The starting design is a nanobody that rests its CDR2 and CDR3 loops against a mostly helical patch of its target, a peptidoglycan-binding domain-containing protein from an unclassified Streptomyces. The target sequence may be just one domain of that protein.

Target: MTVIPSTSGVSAAGIEAQCSLVRASRDLGHAGMNPGTVDGIFGRNSQNAMREFQRWVNRTFGAGSVAEDGLPGPESWPYLRRFF

Starting design: QVQLQESGGGLVQAGGSLRLSCAASGNSFRKLLMGWYRQAPGKERELVASIFNDGRANYADSVKGRFTISRDNAKNTVYLQMNSLKPEDTAVYYCAALDFAGGRGSFREPSAYDYWGQGTQVTVSS

Structure prediction before any mutation:
């Protein structure tokens, strides 16, 4: 997946990103990465969770590895895909 | 390029302990997710444990509470401490590494791992 999810409607990218964030929250022990309900709508809770994930990426693999914008784009998807 | 070398396998009685080591070559160790897989005869290769570069570990249910994965980033080495061994733990154990940024697929799938050791045999006798 390389598509940025819709922030207002249900999308396959939204579901995929939310599922990956739930798994990352568990696997990394970071509750802030849990977006809550997996409903495919990449709203505020999902974006906050994604931003926590992006911060973890930058801490772990080097500052500037991904933008910390709360949206899974081409930079972030490779890291997020590891948690499918 | 990463090369992995396992050591520490052998024959042990049920209830015993072994400590496996895996030395990794290269300066990129801190960016690698490290894992231990095992394969028993006639079975598929399965994840035993994985460890992120920050020390967070994940375990297969069958080994939780008995096995501990750890890493020493200064020595480019990952370890698997195996306690309370059972005959069912008999397998070839493989060290594996995943360049987290580079590939595709879940870290729980063996196909996602780019680098593999040659394996070390662990045999647990009853």
């Amino acid at each position: 997946m390389t598509v940025i999810p819709s922030t207002s409607g249900v999308s396959a990218a939204g579901i995929e990103a939310q599922c990956s964030l739930v798994r990352a929250s568990r696997d990394l022990g970071h509750a802030g990465m849990n977006p809550g309900t997996v409903d495919g709508i990449f709203g505020r809770n999902s974006q906050n969770a994604m931003r926590e994930f992006q911060r973890w990426v930058n801490r772990t693999f080097g500052a500037g590895s991904v933008a910390e914008d709360g949206l899974p784009g081409p930079e972030s998807w490779p890291y997020l895909r590891r948690f499918f | 390029q990463v090369q992995l070398q396992e050591s520490g396998g052998g024959l042990v009685q049920a209830g015993g302990s072994l400590r496996l080591s895996c030395a990794a070559s290269g300066n990129s160790f801190r960016k690698l997710l490290m894992g231990w897989y095992r394969q028993a005869p006639g079975k598929e290769r399965e994840l035993v444990a994985s460890i992120f570069n920050d020390g967070r570990a994940n375990y297969a249910d069958s080994v939780k509470g008995r096995f501990t994965i750890s890493r020493d980033n200064a020595k480019n080495t990952v370890y698997l401490q195996m306690n309370s061994l059972k005959p069912e733990d008999t397998a070839v154990y493989y060290c594996a590494a995943l360049d987290f940024a580079g590939g595709r697929g879940s870290f729980r799938e063996p196909s996602a791992y780019d680098y593999w050791g040659q394996g070390t045999q662990v045999t647990v006798s009853s």

Numbering is sequential along each chain, not by an antibody scheme. Binder CDR2 lies against target D27, L28, W56, T60 and F83, while CDR3 runs past target Y79 and R82 to F84. All structures and binding effects here come from computer prediction, with nothing measured in a laboratory. Each design edits the working design, the best so far.

## Design 1: positions 101 and 106

Q: What do the CDR3 edits A101S and S106F do together?

A: Predicted binding is reduced. Binder A101 rests against target Y79, and binder S106 hydrogen-bonds to the backbone of target F84. Serine makes the first contact more polar, and phenylalanine cannot form the second. Either could matter, but the variant has no reliable placement to inspect.

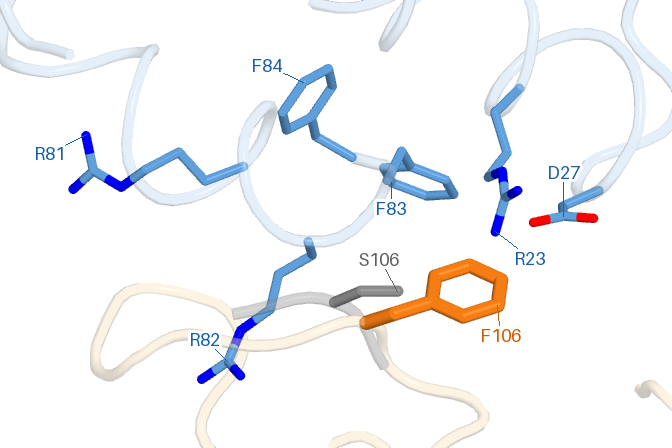
S106F near target D27, R82, F83 and F84, with the old side chain gray, the new one orange and target residues blue. Throughout, dashed lines are the polar contacts of just the one model drawn; the text goes by what most predictions agree on, which may be fewer bonds.

## Design 2: position 107

Q: How does F107I fare in CDR3?

A: It gives a poorer predicted binder. Binder F107 lies against target D27 and F83 and forms a backbone-to-backbone hydrogen bond with target R82. The variant's position is uncertain, but isoleucine, though hydrophobic, probably cannot replace the broad face of a ring.

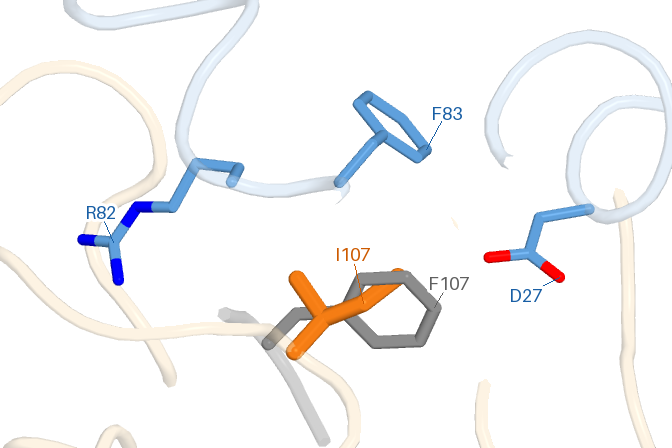
F107I with target D27, R82 and F83.

## Design 3: position 112

Q: What follows from A112L, late in CDR3?

A: The edit is predicted to be tolerated, with no clear gain, and is not kept. Alanine and leucine both only graze target R82. Elsewhere, binder G103 gains a backbone hydrogen bond to target R81 while binder R104 loses one to target R82.

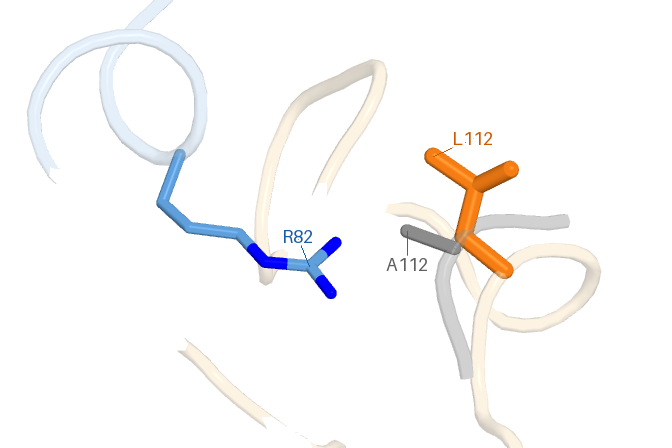
A112L beside target R82.

## Design 4: positions 30 and 52

Q: What happens with R30I in CDR1 and F52Y in CDR2?

A: Predicted binding is much weaker. Binder R30 has no lasting target contact, while binder F52 nestles against target L28, W56 and F83. One edit removes a charge and the other adds a hydroxyl. With no dependable model of the complex, neither can be singled out.

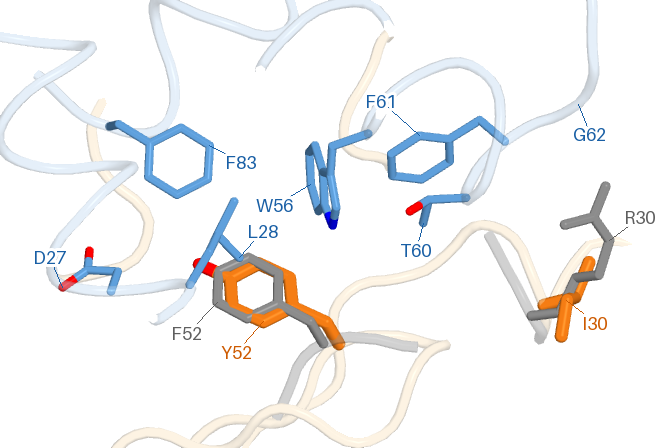
F52Y and R30I with target L28, W56, T60, F61 and F83.

## Design 5: position 103

Q: What is the effect of G103L in CDR3?

A: It is predicted to be damaging. Binder G103 only brushes target R82, so lost contacts do not explain this, and the variant cannot be placed reliably. The loop may need glycine's flexibility or lack room for a side chain.

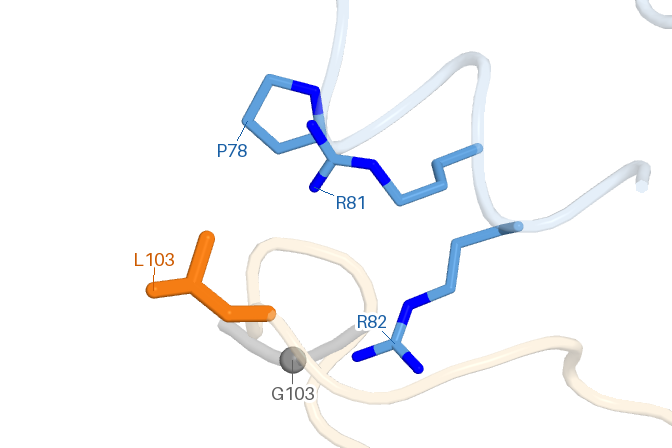
G103L near target P78, R81 and R82.

## Design 6: positions 52 and 56

Q: How do the CDR2 edits F52D and R56L fare?

A: This design is predicted to bind far worse. Binder F52 and R56 both touch target L28, with F52 also covering target W56 and F83. No clear binding position emerges. Aspartate would bring a charge into a hydrophobic patch, a plausible cost, though R56L may contribute.

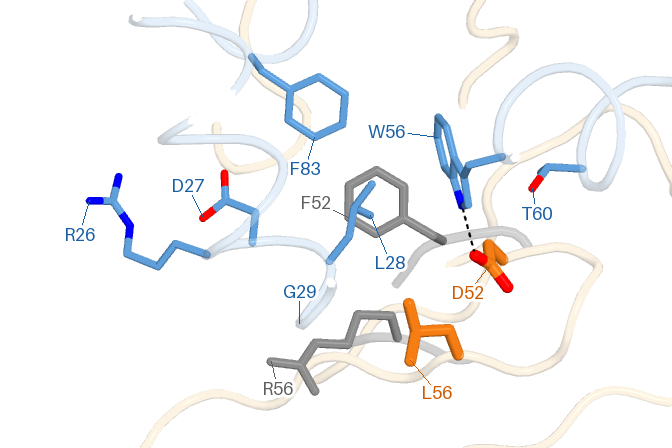
F52D and R56L with target D27, L28, W56 and F83.

## Design 7: position 100

Q: What does F100L do in CDR3?

A: Predicted binding is weaker. Binder F100 sits among target W56, F61, Y79, R82 and F83, and its backbone hydrogen-bonds to that arginine. The new arrangement is unresolved, but the smaller, nonaromatic leucine probably fills this ring-lined pocket less well.

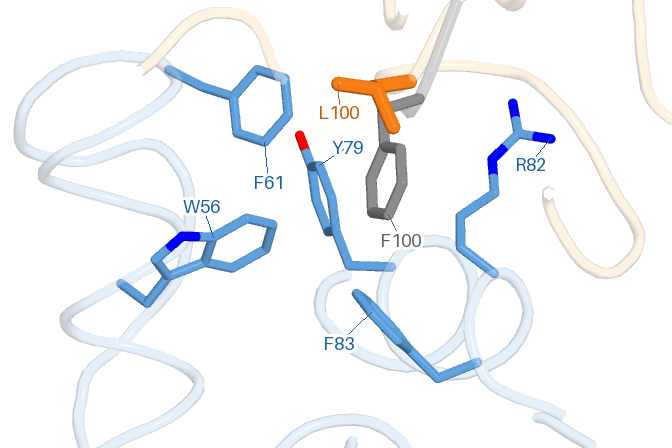
F100L among target W56, F61, Y79, R82 and F83.

## Design 8: positions 52 and 101

Q: What comes of pairing F52T with A101V?

A: The result is a far poorer predicted binder, without a trustworthy placement. Threonine would cover much less of target L28, W56 and F83 than binder F52 does. Valine adds branching where binder A101 meets target Y79. Lost coverage, crowding or both could be responsible.

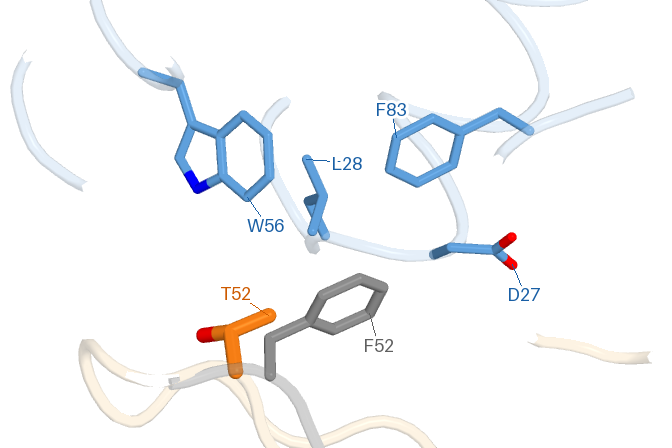
F52T with target D27, L28, W56 and F83.

## Design 9: positions 56 and 107

Q: How does the binder respond to R56F and F107W?

A: Predicted binding is improved, and this becomes the working design. Where binder R56 touched target L28, F56 spreads across target D27, L28 and G29. Binder W107 keeps the old ring's contacts and adds a hydrogen bond to target D27, which suits tryptophan's ring NH. Binder N58 also gains a hydrogen bond to the backbone of target D27. Both edits plausibly help, but their shares are unknown.

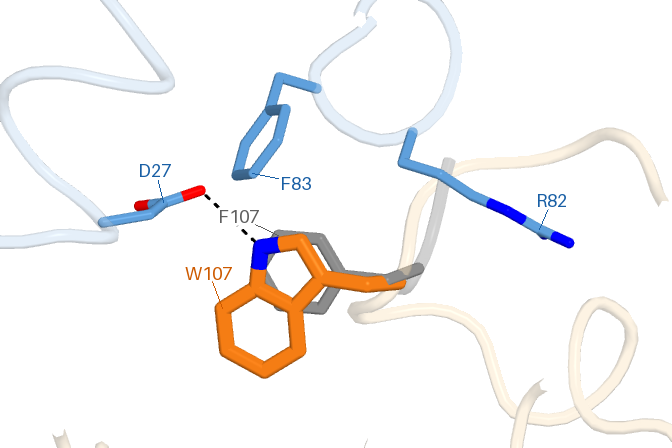
F107W with target D27, R82 and F83.

## Design 10: position 103

Q: What does G103S do?

A: The design is predicted to bind worse. Binder S103 skims target R82 just as glycine does, so the contacts offer no explanation. With both serine and leucine unfavorable, the loop's shape may depend on glycine.

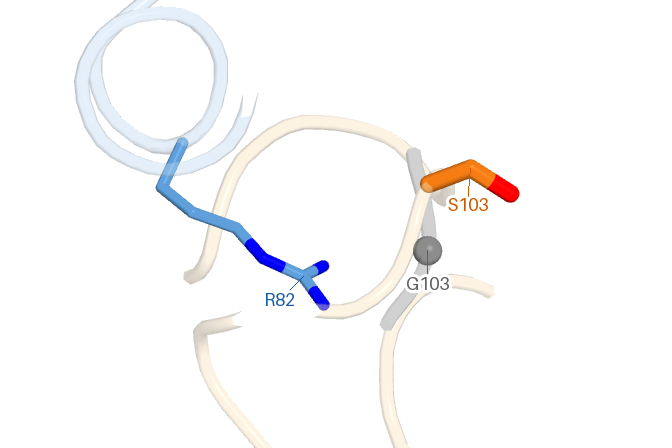
G103S beside target R82.

## Design 11: positions 30 and 98

Q: What happens when R30I accompanies L98W in CDR3?

A: Predicted binding is sharply reduced, and the complex is poorly defined. In the working design, binder R30 lightly touches target T60 and binder L98 leans on target R82. Tryptophan might crowd that arginine. R30I has now appeared in two large losses, which makes it suspect without isolating it.

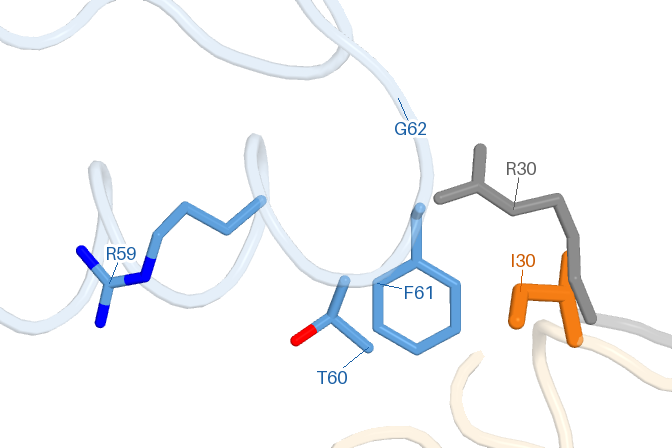
R30I near target R59, T60, F61 and G62.

## Design 12: positions 56, 103 and 112

Q: How do F56L, G103Y and A112T fare together?

A: They are predicted to be highly damaging. Binder F56 covers target D27, L28 and G29, while binder G103 and A112 hardly reach target R82. The variant's contacts cannot be read reliably. Leucine offers less surface than the ring, and replacing G103 has already proved costly alone in the predictions.

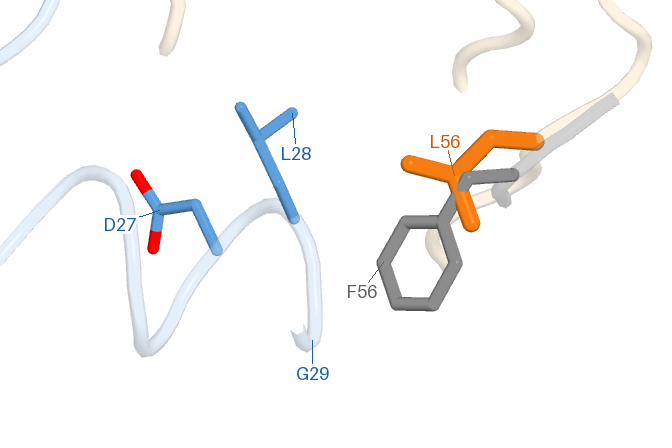
F56L with target D27, L28 and G29.

## Design 13: positions 100, 103 and 106

Q: What follows from F100Y, G103I and S106D?

A: This is a much poorer predicted binder, with no settled position on the target. Tyrosine adds a hydroxyl to the ring in the target's aromatic pocket, and isoleucine likely stiffens the binder loop. Aspartate puts a charge at binder 106, which by now only grazes target R82 and F84. The effects cannot be separated.

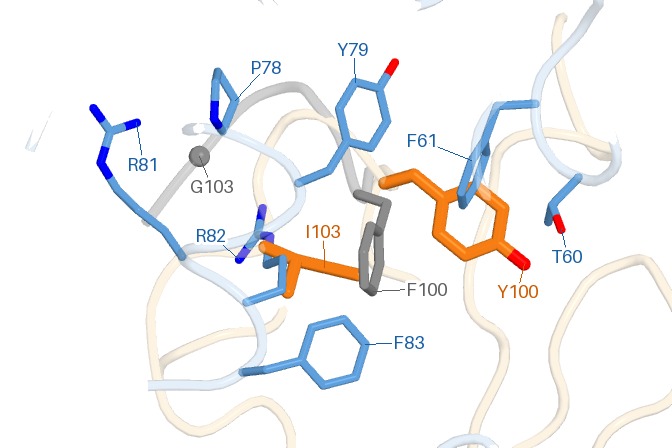
F100Y and G103I, laid onto the earlier design's pose, with target F61, Y79, R81, R82 and F83.

## Design 14: positions 103, 105 and 108

Q: What do G103A, G105P and R108M do to CDR3?

A: Predicted binding is far weaker, and the placement is uncertain. Binder G105 hydrogen-bonds through its backbone to target R82, and proline restricts the backbone and lacks an amide hydrogen. Methionine gives up binder R108's salt bridge with target D27, though it also removes a like charge near target R26. Losing binder G103 may add to the cost.

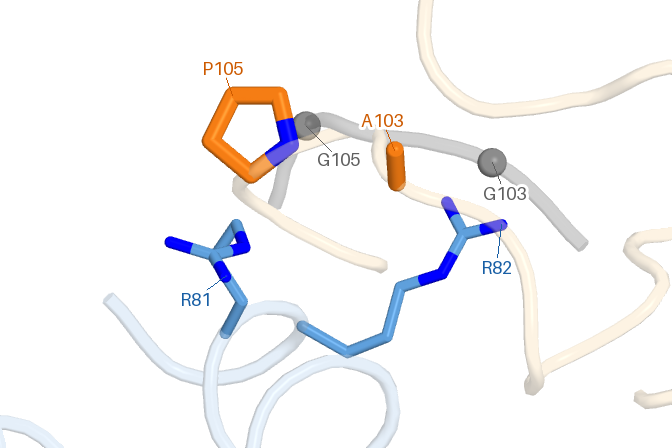
G105P and G103A near target R81 and R82.

## Design 15: positions 52, 99 and 102

Q: What is the result of F52Y with D99F and G102L in CDR3?

A: Predicted binding is stronger, and all three edits enter the working design. Binder Y52 keeps the contacts with target L28 and W56 and extends to target T60 and F61. Binder F99 retains the backbone hydrogen bond to target R82, and binder L102 only skims target P78, R81 and R82.

CDR1 now engages: binder R30 meets target G62, and binder K31 hydrogen-bonds to the backbone of target F61. Binder G103 gains a backbone hydrogen bond to target R81. In exchange, binder D54 loses its hydrogen bond to target W56, and binder F56 leaves target D27 and G29. The binder seems to shift slightly, though no single edit can be credited. Tyrosine's presence here points further suspicion at R30I in design 4.

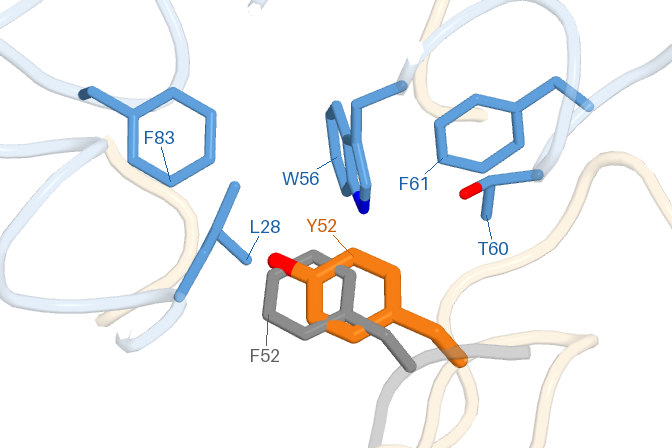
F52Y with target L28, W56, T60, F61 and F83.

## Design 16: positions 52 and 103

Q: How do Y52F and G103D fare?

A: The design is predicted to bind much worse. Binder F52 returns to target F83 and leaves target T60 and F61. Binder D103 touches target P78 and R81, forming a salt bridge with the latter in place of glycine's backbone hydrogen bond.

Some CDR2 contacts return, but binder R30 loses its hold on target R59 and G62, and binder K31 its bond to target F61. Releasing CDR1, losing the glycine or both may outweigh the new salt bridge.

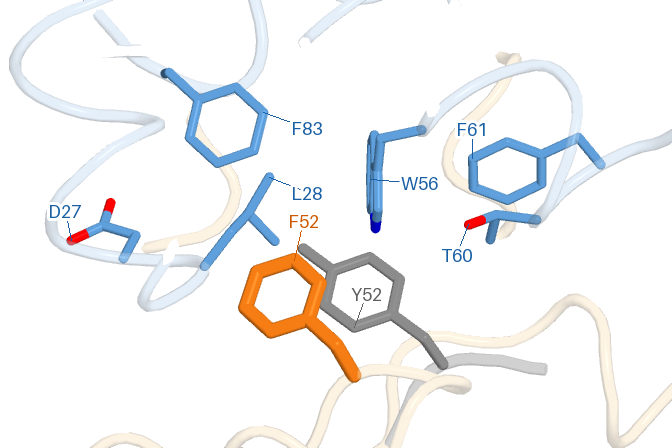
Y52F with target L28, W56, T60, F61 and F83.

## Design 17: position 32

Q: What does L32Y do in CDR1?

A: It is predicted to be advantageous and is kept. Neither leucine nor tyrosine makes lasting contact with the target. Binder R104 regains its backbone hydrogen bond to target R82, while binder R30 slips away from target G62. These contacts do not clearly explain the gain, but tyrosine may support the neighboring loops from within the binder.

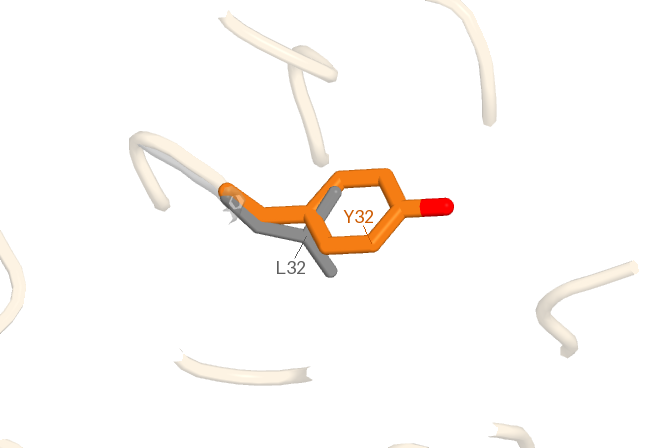
L32Y, with no target residue close enough to be drawn.

## The final design

Design 17 is the best overall, carrying L32Y, F52Y, R56F, D99F, G102L and F107W. It is a far better predicted binder than the start, and its interface is modelled with confidence.

Final design: QVQLQESGGGLVQAGGSLRLSCAASGNSFRKYLMGWYRQAPGKERELVASIYNDGFANYADSVKGRFTISRDNAKNTVYLQMNSLKPEDTAVYYCAALFFALGRGSWREPSAYDYWGQGTQVTVSS

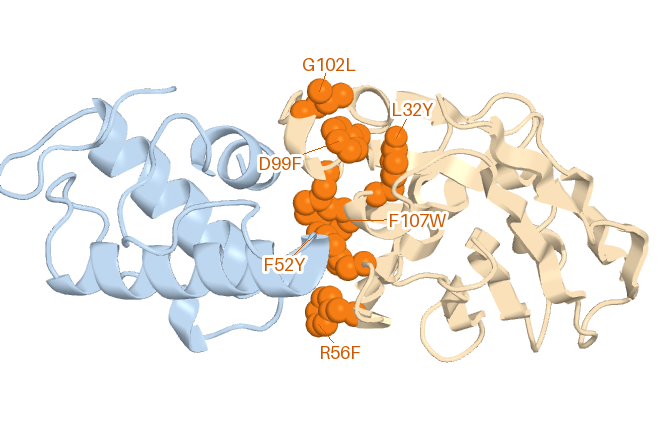
The whole final complex, with the target pale blue, the binder pale orange and side chains that differ from the start as orange spheres.

## What this target wants

The predictions favor aromatic side chains on the target's hydrophobic patch. Binder F100 fills the pocket of target W56, F61, Y79, R82 and F83, and binder W107 lies against target F83 while hydrogen-bonding to target D27. Binder Y52 spans target L28, W56, T60 and F61, with binder F56 also against L28. The support for Y52, F56 and W107 comes from combined edits.

They also favor a CDR3 backbone that can hydrogen-bond to target R81 and R82, with glycines at binder 103 and 105 and a small alanine at 101 against target Y79. At the edges, binder R30 and K31 bond to the target backbone at R59 and F61, and binder R108 pairs with target D27. Tyrosine at binder 32 is favored despite having no steady contact.

The clearest things to avoid are trading the rings at binder 100 or 107 for aliphatic side chains and replacing G103, since each weakens predicted binding alone. Small polar residues at binder 52, isoleucine at 30 and proline at 105 also look unfavorable, though they appear only alongside other edits.